# Mutating a nanobody against a DUF192 domain-containing protein

Our target is a DUF192 domain-containing protein: MDPKAMRRRQVTSLLLGSLAVLPALAARPAGAQQGPQRPLPAEPLTIITRDGKRHVFNVEMATDTEQQRIGLMFRQRVAPDGGMLFDWGRPMQSGMWMRNTITSLDMIFIKQDGTVDRIAERTVPRSEAVIQSNGPVRATLELAAGTAERLGIRVGDKVEQRIFGNG

Here is the starting nanobody, numbered sequentially rather than by an antibody scheme: QVQLQESGGGLVQAGGSLRLSCTYSGQLSERFLMGWFRQAPGKERETVATILSRDGATQYADAVKGRFTISRDNAKDTVYLEMNSLKPEDTAVYYCASADLTDKVFFWYNWGQGTQVTVSS

Every structure and binding change we discuss is a computed prediction, and none is measured.

## 1. T50Y

We begin in the binder's CDR2 with T50Y, which is predicted to bind more weakly than the starting design. Thr50 makes a hydrogen bond to the target's Gln132, and with tyrosine there the binder cannot be placed reliably. Tyrosine also has a hydroxyl, but carries it at the far end of a ring, probably too far out for the same bond. The starting design remains our template, the best design so far, on which each mutant is built.

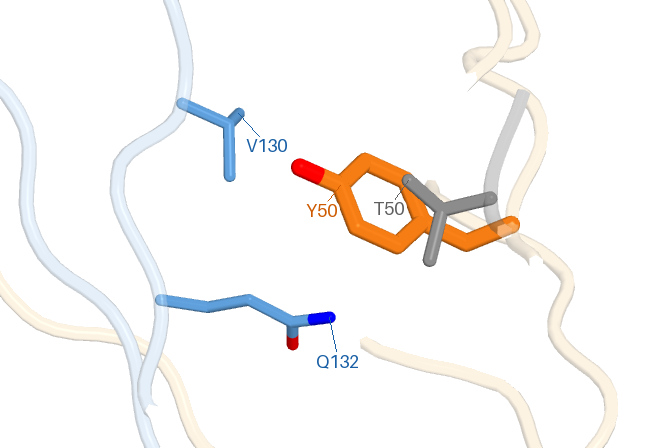
T50Y beside target Val130 and Gln132, with the old side chain in gray, the new one in orange and target residues in blue. Throughout, dashed lines are the polar contacts of just the one model drawn; some don't hold up in repeat predictions, and the text doesn't count them.

## 2. Q59T and W108A

Pairing Q59T in CDR2 with W108A in CDR3 is computed to be unfavorable. In the template, Gln59 lies against target Val130 and hydrogen-bonds to its backbone, while Trp108 rests on target Gln93 and pairs with it backbone to backbone. Both also hydrogen-bond to target Gln132. The mutant's position is uncertain. Shorter side chains plausibly give up several of these contacts, though we cannot tell which mutation costs more.

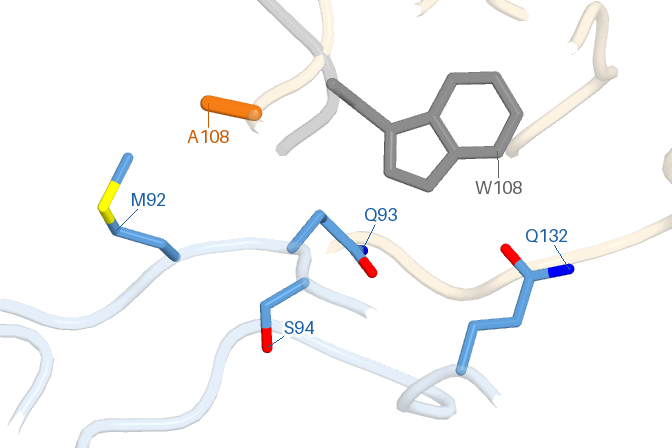
W108A, laid onto the template's pose, with target Met92, Gln93, Ser94 and Gln132.

## 3. L33K

In CDR1, L33K is expected to give a far weaker binder. Leu33 meets the target's Val130, one hydrocarbon side chain against another, and no dependable complex emerges with lysine. A likely reason is that a charged group must shed water to enter this spot, and valine offers nothing in return.

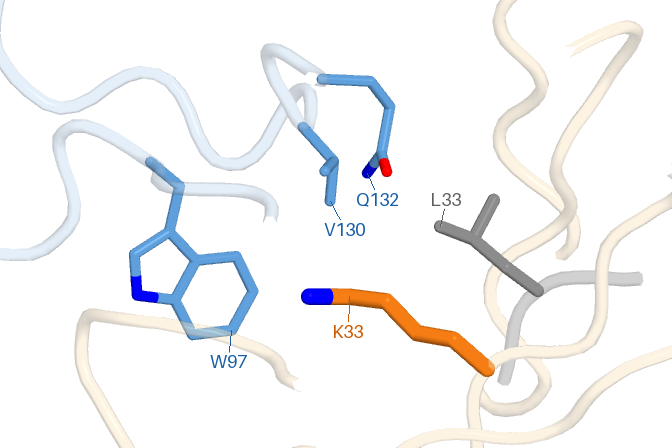
L33K near target Trp97, Val130 and Gln132.

## 4. D103I

Back in CDR3, the D103I mutant is predicted to bind more weakly. Asp103 hydrogen-bonds to target Trp97 through its own backbone, something isoleucine could in principle do too. With no trustworthy arrangement for the mutant, the contacts leave this result unexplained.

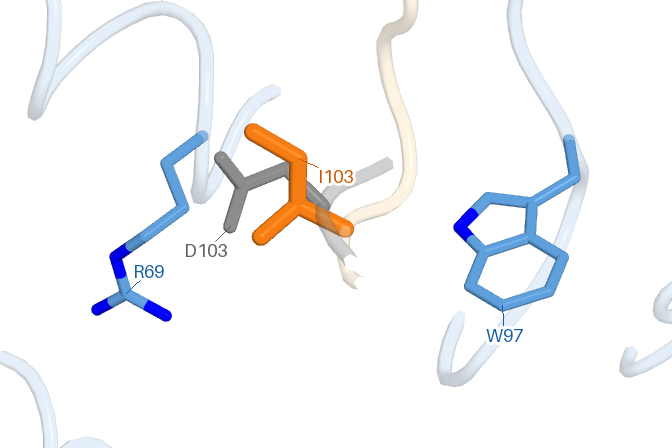
D103I, superimposed on the template's pose, with target Arg69 and Trp97.

## 5. F106L

F106L, also in CDR3, is computed to be strongly unfavorable. Phe106 shares a backbone hydrogen bond with target Gly95 and nestles against that residue, Val130 and Gln132. Leucine is still hydrophobic, yet the prediction no longer settles on a binding mode. Glycine leaves its backbone exposed, so a flat ring may cover this surface in a way that a branched side chain cannot.

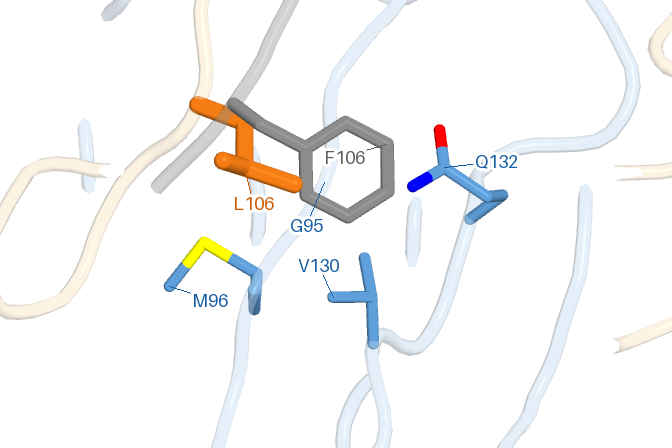
F106L among target Gly95, Met96, Val130 and Gln132.

## 6. W108F

Now we take W108F, and this mutant is predicted to bind more tightly. Phe108 keeps both the backbone pairing and the packing with target Gln93. It gives up tryptophan's hydrogen bond to target Gln132, while next door the binder's Tyr109 gains a contact with target Met92. That hydrogen bond therefore seems dispensable, and the smaller ring may let this end of CDR3 settle more comfortably. The mutant becomes our template.

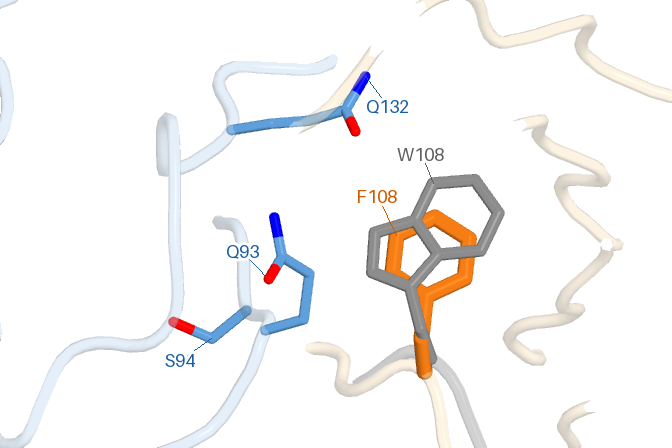
W108F with target Gln93, Ser94 and Gln132.

## 7. V105S and F108L

With V105S and F108L together, we expect a much weaker binder. In the new template, Val105 sits against a hydrophobic group of target residues, Phe86, Trp88 and Met96, and Phe108 lies on target Gln93. The mutant has no well-defined placement. Serine brings a hydroxyl to a greasy surface, and leucine takes away an aromatic face; either or both could be responsible.

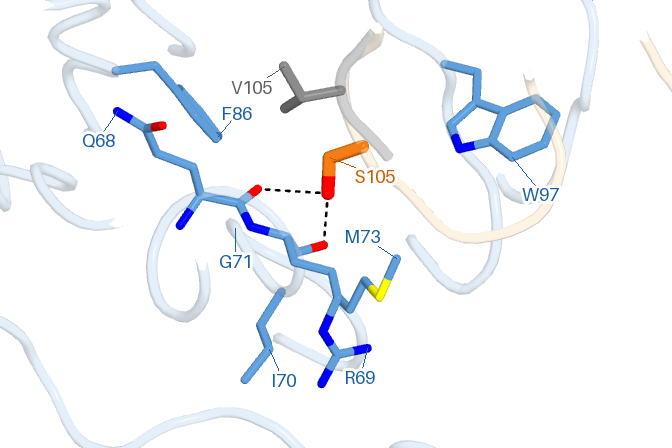
V105S, with target residues including Gln68, Met73, Phe86 and Trp97.

## 8. L33S and F107M

The combination of L33S and F107M is predicted to bind far more weakly. Leu33 covers target Val130, and Phe107, in CDR3, fits against target Trp88, Met92 and Ser94. We get no credible picture of the new contacts. Serine is small and polar, and methionine is flexible where phenylalanine is flat and rigid, so two patches may suffer at once. Their effects cannot be separated here.

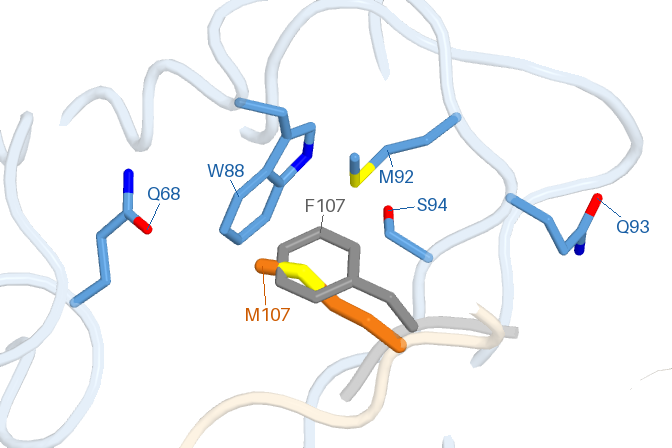
F107M beside target Trp88, Met92, Gln93 and Ser94.

## 9. F106K

Next is F106K, which is computed to be highly unfavorable. The template's Phe106 touches target Gly95, Met96 and Val130, a largely nonpolar surface, and lysine leaves the docking unresolved. Burying a charge there is probably costly. But remember that uncharged leucine also fares badly, so the simplest shared explanation is the missing ring.

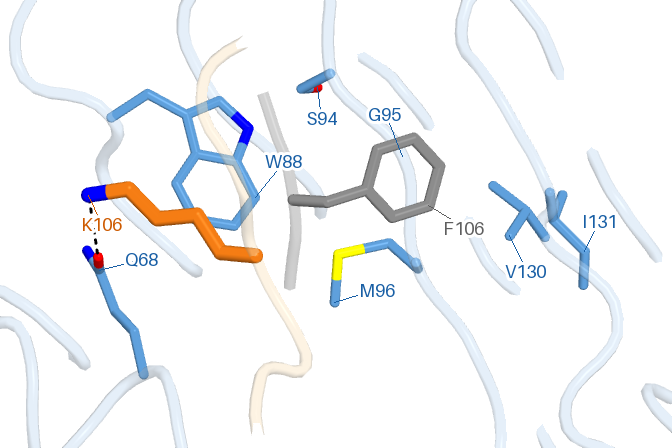
F106K with target Ser94, Gly95, Met96, Val130 and their neighbors.

## 10. V105P

V105P, in the middle of CDR3, is expected to make a stronger binder. Where valine contacts target Phe86, Trp88 and Met96, proline contacts Gln68 and Trp88. Elsewhere, the binder's Leu33 reaches target Gln132. Binder Asp103 and Lys104 lose their backbone hydrogen bonds to target Trp97, and Lys104 also leaves target Met96.

Those losses make the gain hard to explain by contacts alone. Proline restricts the backbone, so it may hold the loop in a suitable shape while presenting a compact nonpolar surface to Trp88. We carry V105P forward alongside W108F.

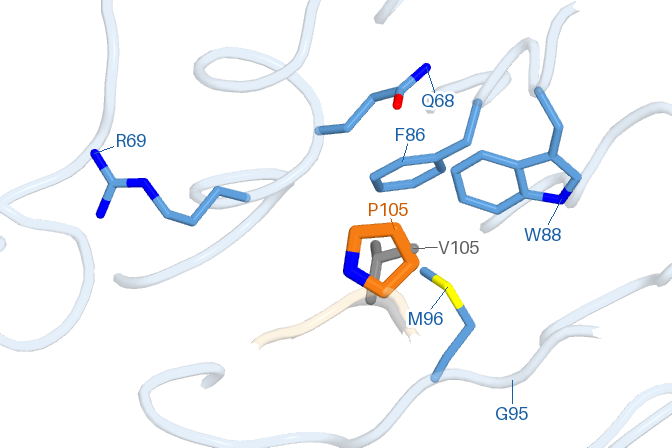
V105P near target Gln68, Phe86, Trp88 and Met96.

## 11. D103G and F106N

Our next mutant carries D103G and F106N, and is predicted to bind much more weakly. Asp103 only grazes target Arg69 and Trp97, and glycine just brushes Arg69. Position 106 changes more: asparagine abandons the site around target Gly95 and Val130, backbone bond included, and lies against Trp88 and Met92.

The whole binder shifts. Its Pro105 takes over the bond to Gly95 and meets target Met96, and its Leu52 reaches Val130. Meanwhile, its Leu33 loses target Val130 and Gln132, and its Phe37 loses target Gln93. This fits the idea that Phe106 holds the loop in register, although the flexible glycine may contribute.

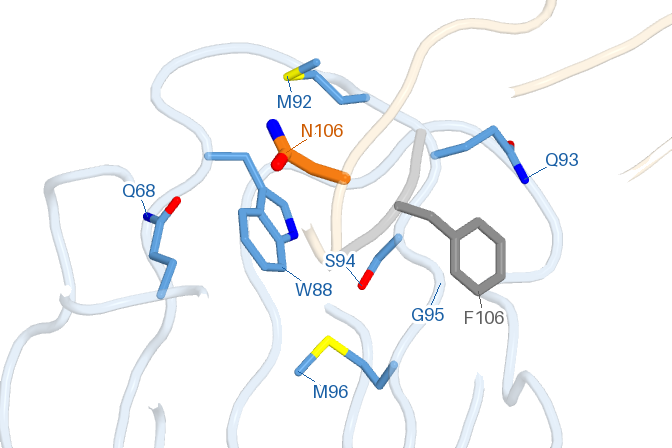
F106N with target Trp88, Met92, Gly95 and Met96.

## 12. K104Y

The CDR3 mutation K104Y is computed to be unfavorable. Lys104 leans on target Trp97. Tyrosine keeps that contact, adds target Arg69 and Met96, and hydrogen-bonds to the Trp97 backbone. The binder's Arg31 even gains a salt bridge with target Glu128.

However, target Gln132 loses its packing with binder Leu33 and Phe106 and its hydrogen bond with binder Gln59. The bulky ring may buy its local contacts at the expense of the fit elsewhere.

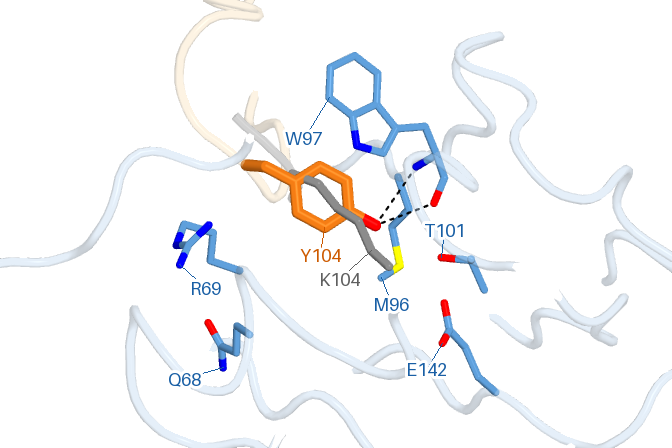
K104Y beside target Arg69, Met96 and Trp97.

## 13. F107T

With F107T alone, the nanobody is expected to be a far weaker binder. Phe107 spans target Trp88, Met92 and Ser94, and threonine yields no convincing complex. A short, partly polar side chain presumably cannot fill the space beside tryptophan and methionine. Unlike the earlier double mutant, this one isolates position 107 and shows that it matters in its own right.

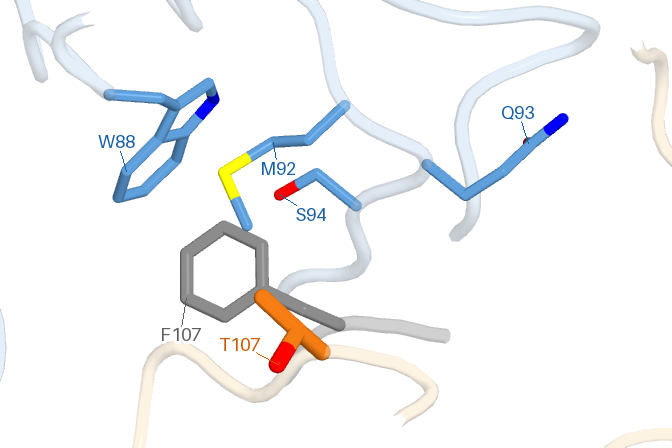
F107T with target Trp88, Met92, Gln93 and Ser94.

## 14. P105D

P105D is predicted to bind far more weakly than the template. Aspartate stays against target Trp88 but loses proline's contact with Gln68. Binder Arg31 and Lys104 come away from target Trp97, and binder Leu33 from target Gln132. New contacts, including a salt bridge from binder Arg54 to target Glu128, do not compensate. We may be paying both for a looser loop and for a charge pressed against an aromatic ring.

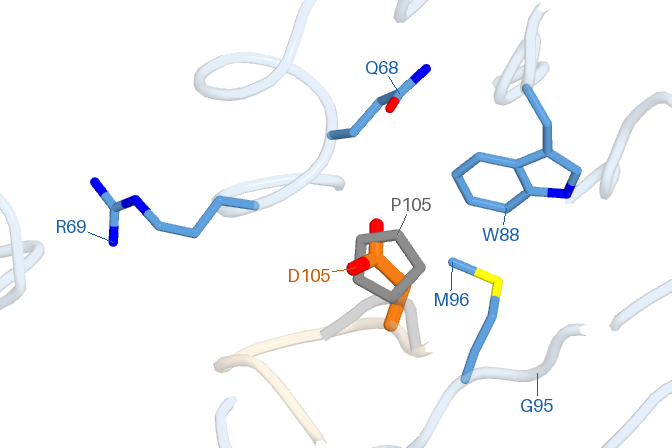
P105D near target Gln68, Arg69 and Trp88.

## 15. P105Y

At the same position, P105Y is computed to be strongly unfavorable. Tyrosine keeps target Gln68 and Trp88 and adds Arg69, and the backbone bonds from binder Asp103 and Lys104 to target Trp97 return. Yet the binder loses packing: Leu33 with target Gln132, Lys104 with Trp97, and Phe106 with Met96. Taken with the other variants, this suggests that position 105 prefers something compact, nonpolar and constrained.

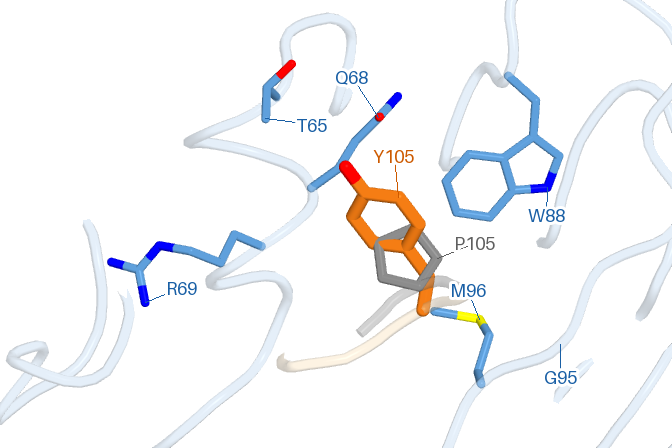
P105Y among target Gln68, Arg69, Trp88 and Met96.

## 16. L52H and Y109R

Combining L52H in CDR2 with Y109R in CDR3 gives a mutant predicted to bind more tightly. Leu52 has no consistent partner, and histidine only skims target Val130. Tyr109 rests on target Met92, whereas arginine sits near target Arg90, where we would normally expect repulsion.

Neither local change explains the gain. Farther away, binder Leu101 and Phe106 both pick up target Trp97, which may help, although packing is lost between binder Leu33 and target Gln132, and between binder Glu44 and target Lys111. We cannot credit either mutation alone, and both enter the template.

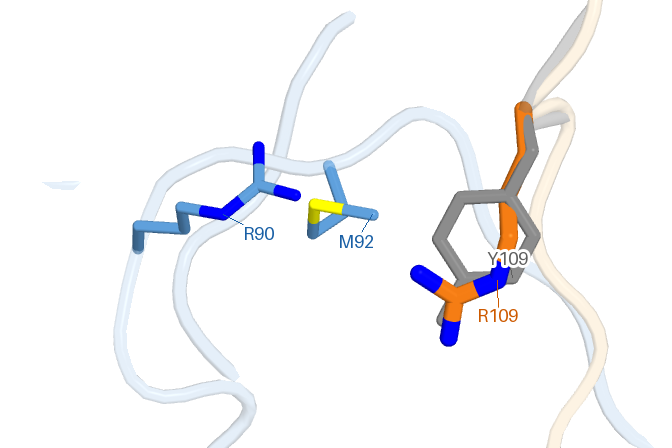
Y109R with target Arg90 and Met92.

## 17. P105V

P105V restores the original valine in this new background, and the result is expected to be a weaker binder. Valine keeps target Trp88 and trades Gln68 for Met96, while binder Lys104 regains its backbone pairing with target Trp97. Proline is thus favored over valine in two backgrounds, even without that bond, which supports our inference that loop shape matters. The template keeps Pro105.

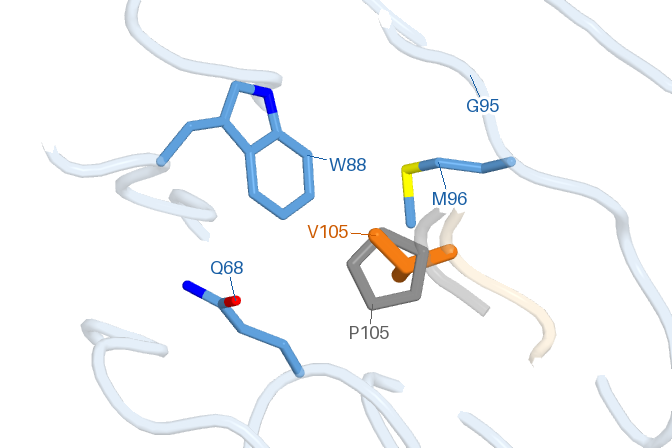
P105V, with the template laid onto the mutant's pose, beside target Gln68, Trp88, Gly95 and Met96.

## What this target wants from a binder

The best design carries L52H, V105P, W108F and Y109R. Its interface is modelled with confidence, and it is predicted to bind far more tightly than the starting nanobody.

Here is its sequence: QVQLQESGGGLVQAGGSLRLSCTYSGQLSERFLMGWFRQAPGKERETVATIHSRDGATQYADAVKGRFTISRDNAKDTVYLEMNSLKPEDTAVYYCASADLTDKPFFFRNWGQGTQVTVSS

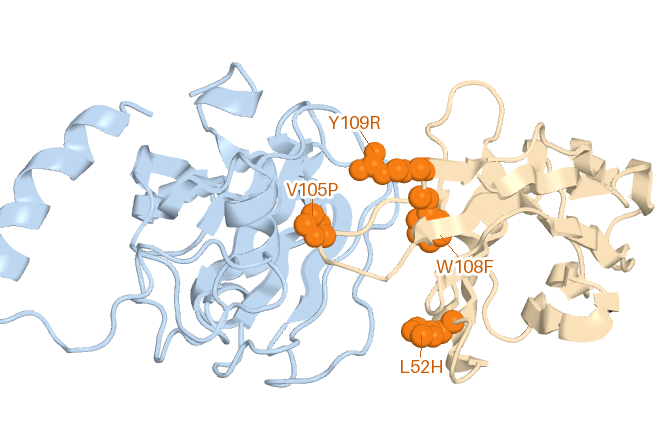
The whole final complex, with the target in pale blue, the binder in pale orange and side chains that differ from the start as orange spheres.

The predictions favor a CDR3 with a proline followed by three phenylalanines, laid along the target loop from Trp88 to Trp97. Pro105 supplies a compact contact with target Gln68 and Trp88. Phe106 bridges target Gly95, Met96 and Trp97 to Val130 and Gln132, Phe107 covers Trp88, Met92 and Ser94, and Phe108 suits Gln93 better than tryptophan does. Backbone hydrogen bonds to Gly95 and Gln93 fasten this stretch.

Around that core, they favor keeping hydrophobic Leu33 on target Val130, small, polar Thr50 at target Gln132, and the binder's Asp103 and Lys104. His52 and Arg109 are supported only as a pair. The framework also takes part, though it is untested: Phe37 and Trp111 meet target Gln93, Thr47 bonds to the backbone of target Ser133 and Asn134, and Glu44 forms a salt bridge with target Lys111.

Finally, the predictions argue against removing the binder's rings at 106 or 107, putting charge at 33, 105 or 106, and fitting a bulky tyrosine at 50, 104 or 105. An extra hydrogen bond or salt bridge appears to be a poor trade if it disturbs the packing of this core.